A surface that mixes exposed hydrophobic side chains with charged and polar ones poses a double problem: a binder has to cover the greasy parts while making up for any water it strips from their polar neighbours. The site here, on a bacterial polymerase beta nucleotidyltransferase domain-containing protein, was such a surface, made mainly of a helix, a loop and a strand.

Target sequence: MAIEERIRRQIMEIMRKNPEVLRVTLFGSRARGDESARSDIDLAVKAPALSQRKWLELVMSLEQMDTLLPIDVVRWEEAPTDLKSKITQEGKVLYERS

Starting antibody Fv: VH: QVQLQESGPGLVKPSETLSLTCTVSGFSISYGIWHWVRQAPGKGLEWLGVISGGGSTYYNTPFTSRLTISVDTSKNQFSLKLSSVTAADTAVYYCARNASYSTLHWGQGTLVTVSS VL: EIVLTQSPDFQSVTPKEKVTITCRASQSVGKYLHWYQQKPDQSPKLLIKHASILQSGIPSRFSGSGSGTDFTLTINSLEAEDAATYYCQQSDSALITFGQGTKLEIK

Predicted complex (target, then binder):
């Protein structure tokens, strides 16, 4: 499993508490399957309706998950075109609303 | 390894604008969120505000009218401007990266003195 | 705003002694309480994260405990190099805050 079940459950709990989040996509080495045990967890979050403050609070909640692994978060709406292409090609959807 | 280095003038005249830049190496500033914190001589740590790589900001309440934080992803830098400074703004200014559990990974710090 | 109050403000200590510093939060922060060491003319250095997790590279004589509102940093057998100011920081709120600091000096 690309990420531990305990971490996945924390992501799901955070997303359920944040109704404006539309999608969370795992990308990077853990999505490709070439990760090490210490590899970062790279997350792309689609949340077009979040205000600037609520976005910052969401990133802090994700980075506060109970794990020693680095959590790298990018907002889908703010991601550069190259990064969006990478996420589309290799990404694995962890959460999608509806 | 991620490194953060503050730069800017060490001396600023009262009523002028304090301007600092944090240069980030070893990590893309497009991810995560980035902080400014200051410490007056002999005093404690005071959080100023935060910016995301996409430019979303949040400022500590006392500073909302004077503080601007901005990001330049092409240079992998973020910046602080504090307008209308007084002697009370004399401090060491730190940039920092938000890390696991929202702990901070600190830059080296730079002293800015506000004096005539 | 979550206010963090440290105790004591200052302590003069003898090497080899056990030192305890407390941090009290004005409301529960769960385990989102962290400890930093700052020596003169240096940036703060992370010691303990998430109440009790020792940061990599920090000596095992440092430990943290607590949850909710009451937290403790312990130095078990103080060394001369531990003379510094110690700060707690909470991250339960997006508006992060710091304690006022505790200065340790060697007798």
């Amino acid at each position: 499993m690309a990420i531990e079940e305990r971490i996945r459950r924390q992501i799901m709990e955070i997303m359920r508490k944040n109704p404006e989040v539309l999608r969370v996509t795992l990308f990077g080495s853990r999505a490709r399957g070439d990760e090490s045990a210490r590899s970062d967890i790279d997350l792309a979050v689609k949340a077009p309706a979040l205000s600037q403050r609520k976005w910052l609070e969401l990133v802090m909640s994700l980075e506060q998950m109970d794990t020693l692994l680095p959590i790298d978060v990018v907002r889908w709406e703010e991601a550069p075109t190259d990064l969006k292409s990478k996420i589309t090609q290799e990404g694995k959807v962890l959460y999608e609303r509806s | 390894q991620v490194q953060l280095q503050e730069s800017g003038p060490g001396l600023v005249k009262p009523s002028e604008t304090l301007s600092l830049t944090c240069t980030v190496s070893g990590f893309s500033i497009s991810y995560g969120i980035w902080h400014w914190v200051r410490q007056a001589p002999g005093k404690g740590l005071e959080w100023l505000g935060v910016i995301s790589g996409g430019g979303s900001t949040y400022y500590n309440t006392p500073f909302t009218s004077r503080l601007t934080i901005s990001v330049d992803t092409s240079k992998n830098q973020f910046s602080l401007k504090l307008s209308s400074v007084t002697a009370a703004d004399t401090a060491v200014y730190y940039c920092a990266r938000n890390a696991s559990y929202s702990t901070l990974h600190w830059g080296q710090g730079t002293l800015v003195t506000v004096s005539s | 705003e979550i206010v963090l109050t440290q105790s004591p403000d200052f302590q003069s200590v003898t090497p080899k002694e056990k030192v305890t510093i407390t941090c009290r939060a004005s409301q529960s922060v769960g385990k989102y309480l962290h400890w930093y060491q700052q020596k003169p003319d240096q940036s703060p250095k992370l010691l303990i994260k998430h109440a009790s997790i020792l940061q990599s590279g920090i000596p095992s004589r440092f430990s943290g405990s607590g949850s909710g509102t009451d937290f403790t940093l312990t130095i078990n057998s103080l060394e001369a190099e531990d003379a510094a100011t110690y700060y707690c920081q909470q991250s339960d709120s997006a508006l992060i805050t710091f304690g006022q600091g505790t200065k340790l000096e060697i007798k």

HC and LC denote the antibody's heavy and light chains, each numbered sequentially rather than by an antibody scheme. Every structure, and every gain, loss or tie, was computed rather than measured. Each mutant was made from the reference, the best design up to that point, and compared with it.

## LC Y32D

LC Tyr32, in CDR-L1, lay against target Gln64 and hydrogen-bonded to its backbone. With aspartate there, the predicted grip on the target was far looser than before. The mutant could not be placed on the target reliably, but a short carboxylate probably could not replace the ring's reach and surface.

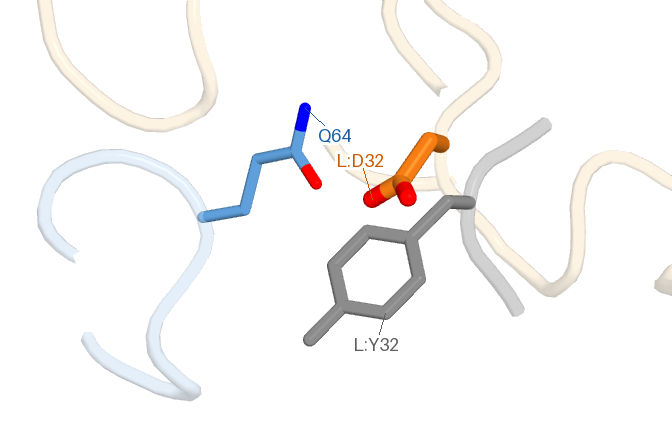
LC Y32D beside target Gln64, with the old side chain in gray, the new one in orange and the target's residues in blue. Here and below, any dashes link polar atoms that lie close in one sampled model; some don't hold up in repeat predictions, and the text doesn't count them.

## HC Y58L

HC Tyr58, in CDR-H2, rested on target Arg53 and formed a hydrogen bond with it. Judged against the reference, the leucine mutant's modelled hold was firmer, and the edit was carried forward. Leucine kept the packing without the hydrogen bond, which suggested that nonpolar contact with the arginine mattered more than a polar partner for it.

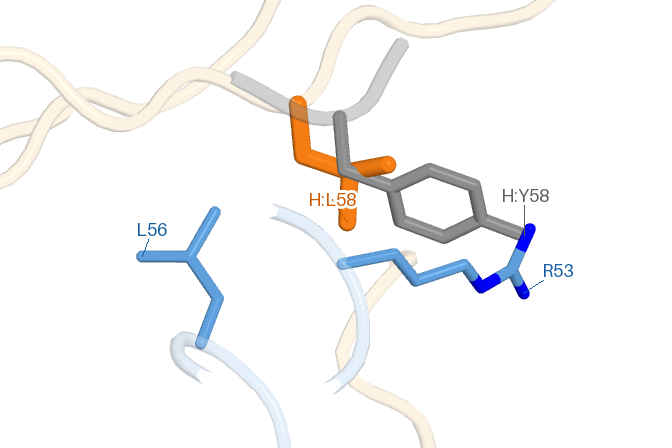
HC Y58L with target Arg53 and Leu56.

## HC S56L

In the new reference, HC Ser56 of CDR-H2 touched target Gln52 and hydrogen-bonded to Glu78. The leucine mutant showed much poorer predicted binding and was set aside. No dependable model of the complex emerged. Leucine may have been too bulky here, and its side chain could not donate a hydrogen bond.

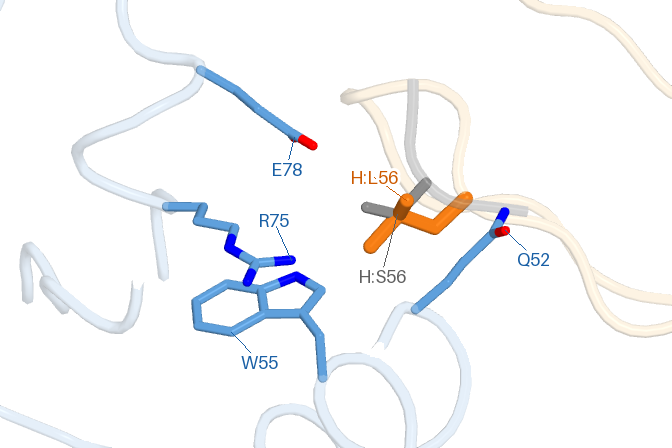
HC S56L among target Gln52, Trp55, Arg75 and Glu78.

## HC N98T

HC Asn98, in CDR-H3, made a hydrogen bond to target Glu63. The threonine mutant's computed grip was tighter than before, and it became the reference. Threonine packed against Glu63 in place of bonding to it, so a compact, branched side chain may have fitted this spot better than the amide.

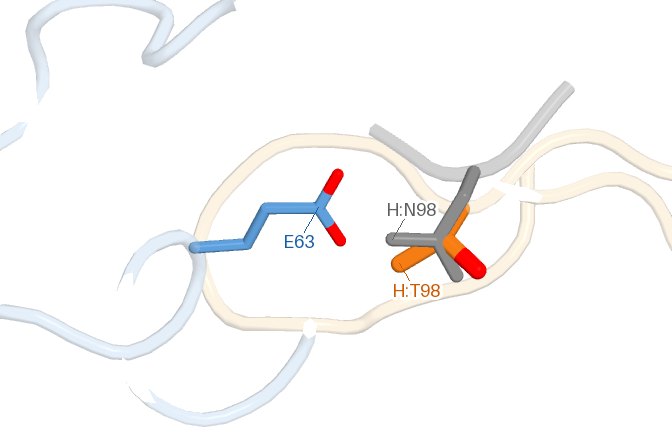
HC N98T next to target Glu63.

## HC I33K

HC Ile33, in CDR-H1, sat on the hydrophobic helix face formed by target Leu56, Val59 and Met60. Compared with the reference, the lysine mutant's hold was predicted to be far looser. Its position on the target was too uncertain to read contacts from. Lysine presumably gave up isoleucine's close fit without gaining enough to pay for shielding its charge from water.

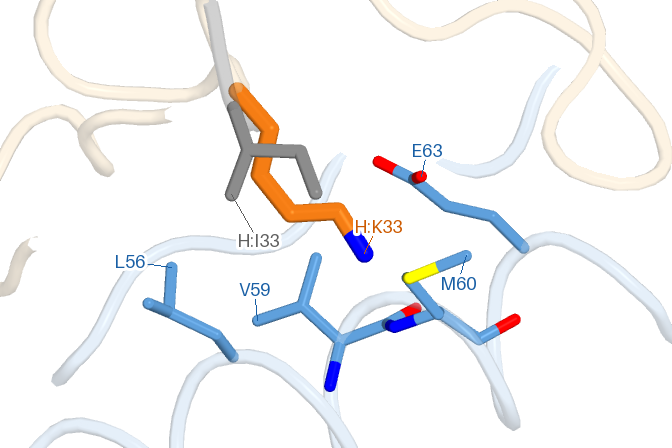
HC I33K laid onto the earlier design's pose, with target Leu56, Val59, Met60 and Glu63.

## LC H50S

LC His50, in CDR-L2, had no consistent contact with the target. The serine mutant showed essentially unchanged binding in the prediction, and histidine stayed. Serine found no steady partner either, as would be expected for a position outside the working interface.

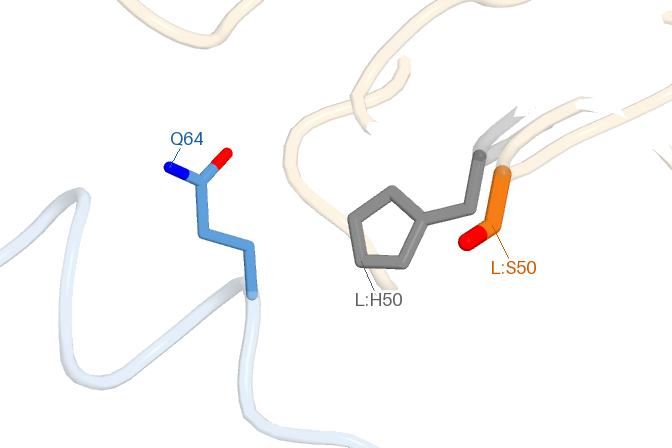
LC H50S with target Gln64.

## HC S30G

HC Ser30, in CDR-H1, only grazed target Val73, Val74 and Pro80. With glycine, the modelled grip was much looser than before. Gly30 still brushed Val74, but the backbone hydrogen bond between HC Gly32 and target Val73 disappeared, and HC Ile33 and Ser56 came off target Leu56. Glycine's flexibility may have unsettled the loop that positioned its neighbours.

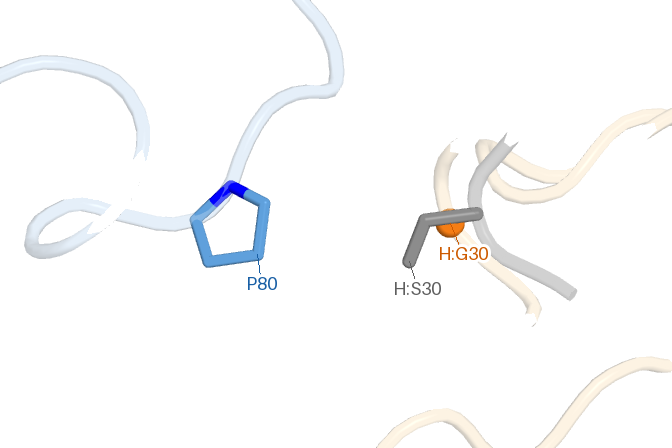
HC S30G near target Pro80.

## HC Y31E

The ring of HC Tyr31, in CDR-H1, covered target Phe27, Asp72 and Val74. Against the reference, the glutamate mutant's computed hold was far weaker. Glutamate still met Val74 but brought its negative charge close to target Asp42. HC Gly32 lost its backbone bond to target Val73 and HC Ile33 left Leu56, although HC Thr57 gained a hydrogen bond to Gln52. Repulsion and lost aromatic packing probably both contributed.

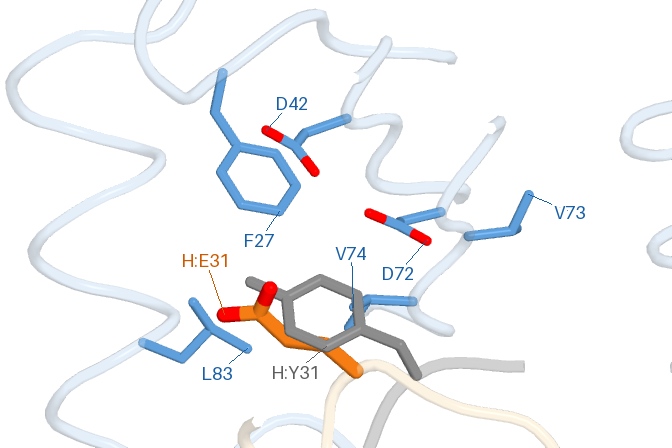
HC Y31E among target Phe27, Asp42, Asp72, Val73, Val74 and Leu83.

## HC I33M

Methionine replaced HC Ile33, which lay against target Leu56, Val59 and Met60. The mutant showed much poorer predicted binding. Methionine reached Leu56 and Val59 but not Met60, a small change that hardly explained so large a drop. Hydrophobicity alone was apparently not enough, perhaps because a flexible chain costs more to fix in place than a branched one.

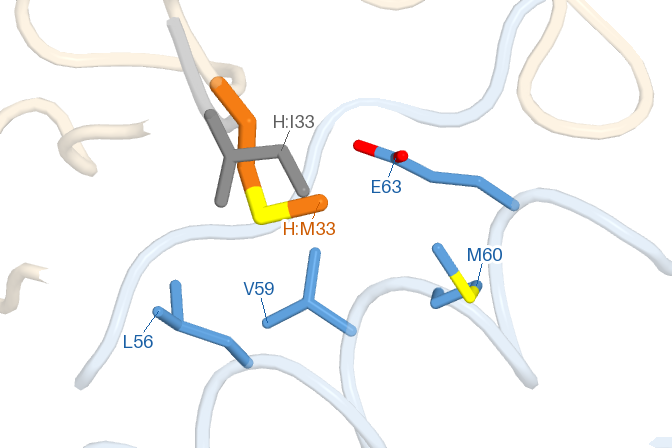
HC I33M facing target Leu56, Val59, Met60 and Glu63.

## HC S102G

HC Ser102, in CDR-H3, leaned on target Gln64. The glycine mutant's predicted grip was tighter than before, and this edit joined HC Y58L and N98T in the reference. Glycine only skimmed target Met60 and Gln64. The backbone of LC Ala94 gained a hydrogen bond to target Glu57, while HC Tyr101 lost a backbone bond to Glu63. Removing the side chain may have let the loops settle differently along the helix.

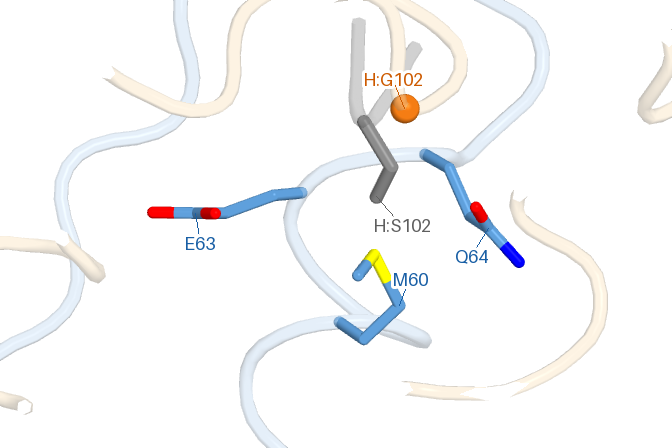
HC S102G with target Met60, Glu63 and Gln64.

## LC Y32D on the updated reference

By this point LC Tyr32 still rested on target Gln64 but no longer bonded to its backbone. Judged against this reference, the aspartate mutant's modelled hold was again far looser. Aspartate scarcely reached Gln64, and new contact between LC Ala94 and target Leu56 did not compensate. This pointed to the ring's packing as tyrosine's main contribution.

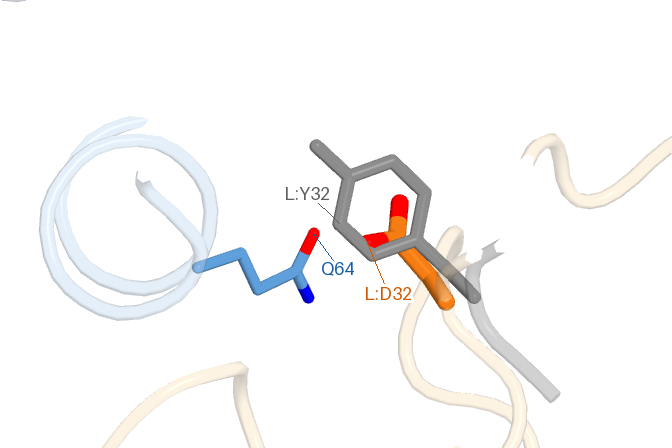
LC Y32D beside target Gln64.

## LC S91D

LC Ser91, in CDR-L3, hydrogen-bonded to target Gln64 through its backbone and side chain. The aspartate mutant showed far poorer computed binding. Those bonds survived, and HC Tyr101 regained its backbone bond to target Glu63, but HC Leu58 left Arg53 and LC Ala94 lost its bond to Glu57. The local contacts did not explain the drop, though added negative charge near an acidic helix may have shifted the antibody.

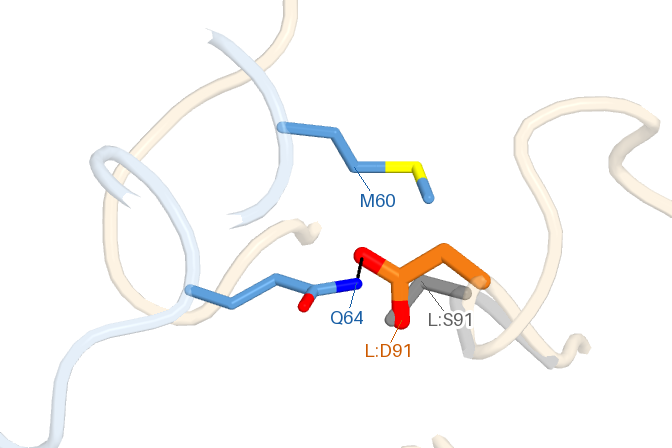
LC S91D with target Met60 and Gln64.

## HC S52T

HC Ser52, in CDR-H2, made only glancing contact with target Trp55, Leu56 and Glu78. The threonine mutant's predicted grip was looser than before. Thr52 and HC Val50 now pressed on target Leu56, and LC Tyr32 bonded to the Gln64 backbone. However, HC Thr98 came away from target Glu63 and LC Ala94 from Glu57. The extra methyl group seemed to improve local packing at the expense of the fit elsewhere.

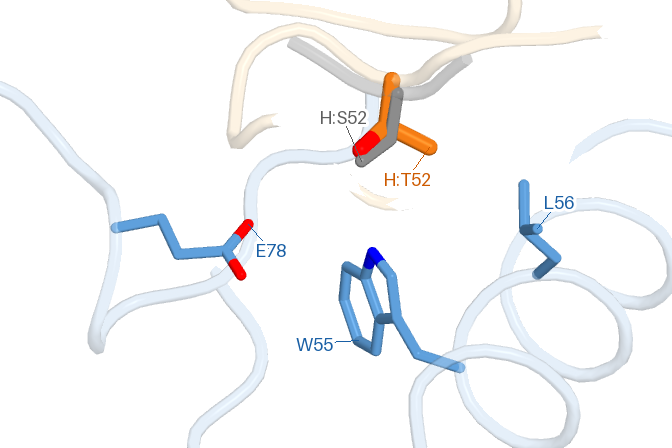
HC S52T among target Trp55, Leu56 and Glu78.

## HC T98R

Arginine replaced HC Thr98, which nestled against target Glu63. Relative to the reference, the mutant's hold was computed to be much looser. Arginine formed a salt bridge with Glu63 and touched Met60, and HC Leu58 reached target Leu56. Yet HC Gly32 lost its backbone bond to target Val73, and LC Ala94 lost Glu57. Making room for the long side chain probably cost more than the charge pair returned.

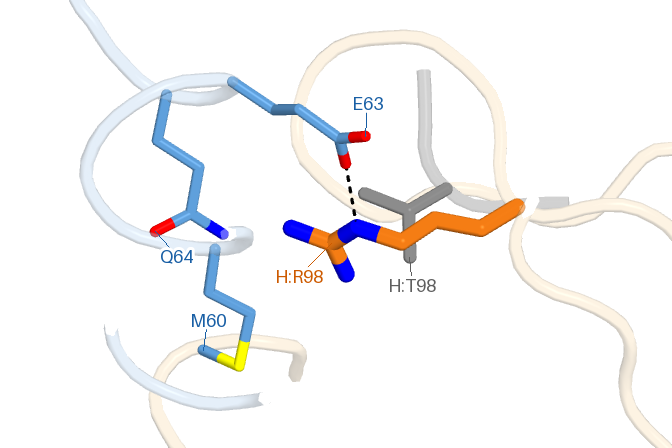
HC T98R with target Met60, Glu63 and Gln64.

## HC I33R

In the current reference, HC Ile33 touched target Leu56 and Val59. The arginine mutant showed about the same predicted binding, so isoleucine stayed. Arginine lay across Leu56, Val59 and Met60, formed a salt bridge with Glu63 and hydrogen-bonded to Gln64. LC Tyr32 gained a bond to the target Gln64 backbone, while LC Ser91 lost its side-chain bond to that residue and LC Ala94 lost Glu57. Arginine's polar contacts may have offset its costs in a way that lysine and methionine could not.

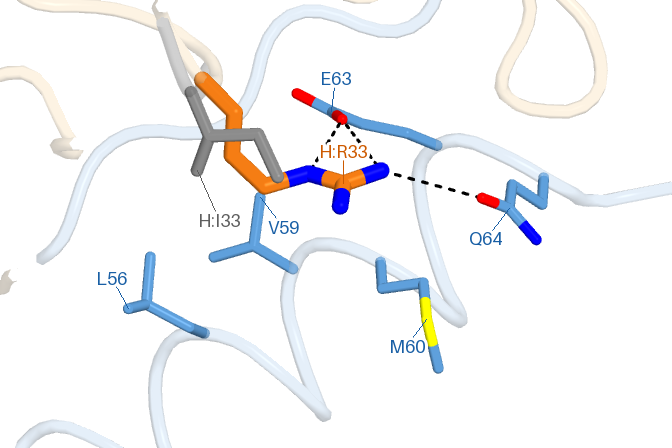
HC I33R facing target Leu56, Val59, Met60, Glu63 and Gln64.

## The best design and what the target favored

The best design carried HC Y58L, N98T and S102G, and its predicted binding was far better than that of the start.

Final sequence: VH: QVQLQESGPGLVKPSETLSLTCTVSGFSISYGIWHWVRQAPGKGLEWLGVISGGGSTLYNTPFTSRLTISVDTSKNQFSLKLSSVTAADTAVYYCARTASYGTLHWGQGTLVTVSS VL: EIVLTQSPDFQSVTPKEKVTITCRASQSVGKYLHWYQQKPDQSPKLLIKHASILQSGIPSRFSGSGSGTDFTLTINSLEAEDAATYYCQQSDSALITFGQGTKLEIK

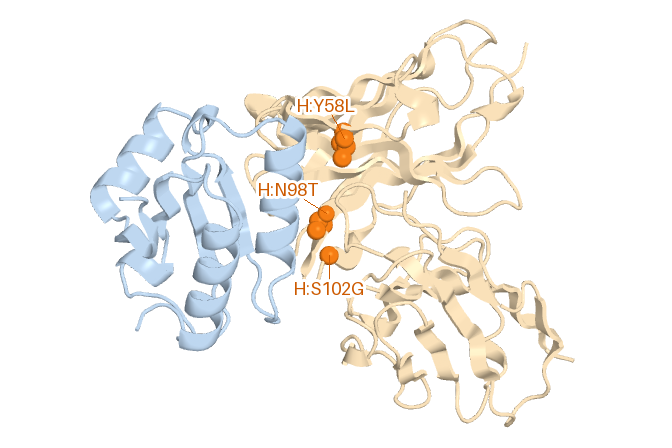
The whole final complex, with the target in pale blue, the binder in pale orange and the side chains that differ from the start as orange spheres.

On the target's strand side, the predictions favored an aromatic ring at HC 31 over target Phe27, Asp72, Val73 and Val74, with the backbone of HC Gly32 bonded to Val73 and serine kept at HC 30. HC Phe27 and Arg97 engaged target Asp72, and HC Tyr101 covered the target loop from Asp66 to Leu68, although these binder positions were never varied.

Along the helix, they favored isoleucine at HC 33 on target Leu56 and Val59, with arginine a comparable alternative, and leucine at HC 58 on Arg53. Small residues suited the nearby positions: serine at HC 52 and 56, threonine at HC 98 and glycine at HC 102. Target Gln64 was best served by the ring of LC Tyr32 and hydrogen bonds from LC Ser91.

The predictions disfavored acidic side chains at HC 31, LC 32 and LC 91, glycine at HC 30, lysine or methionine at HC 33, and extra bulk at HC 52, 56 and 98. A new local contact, even a salt bridge, did not by itself improve modelled binding when the fit elsewhere suffered.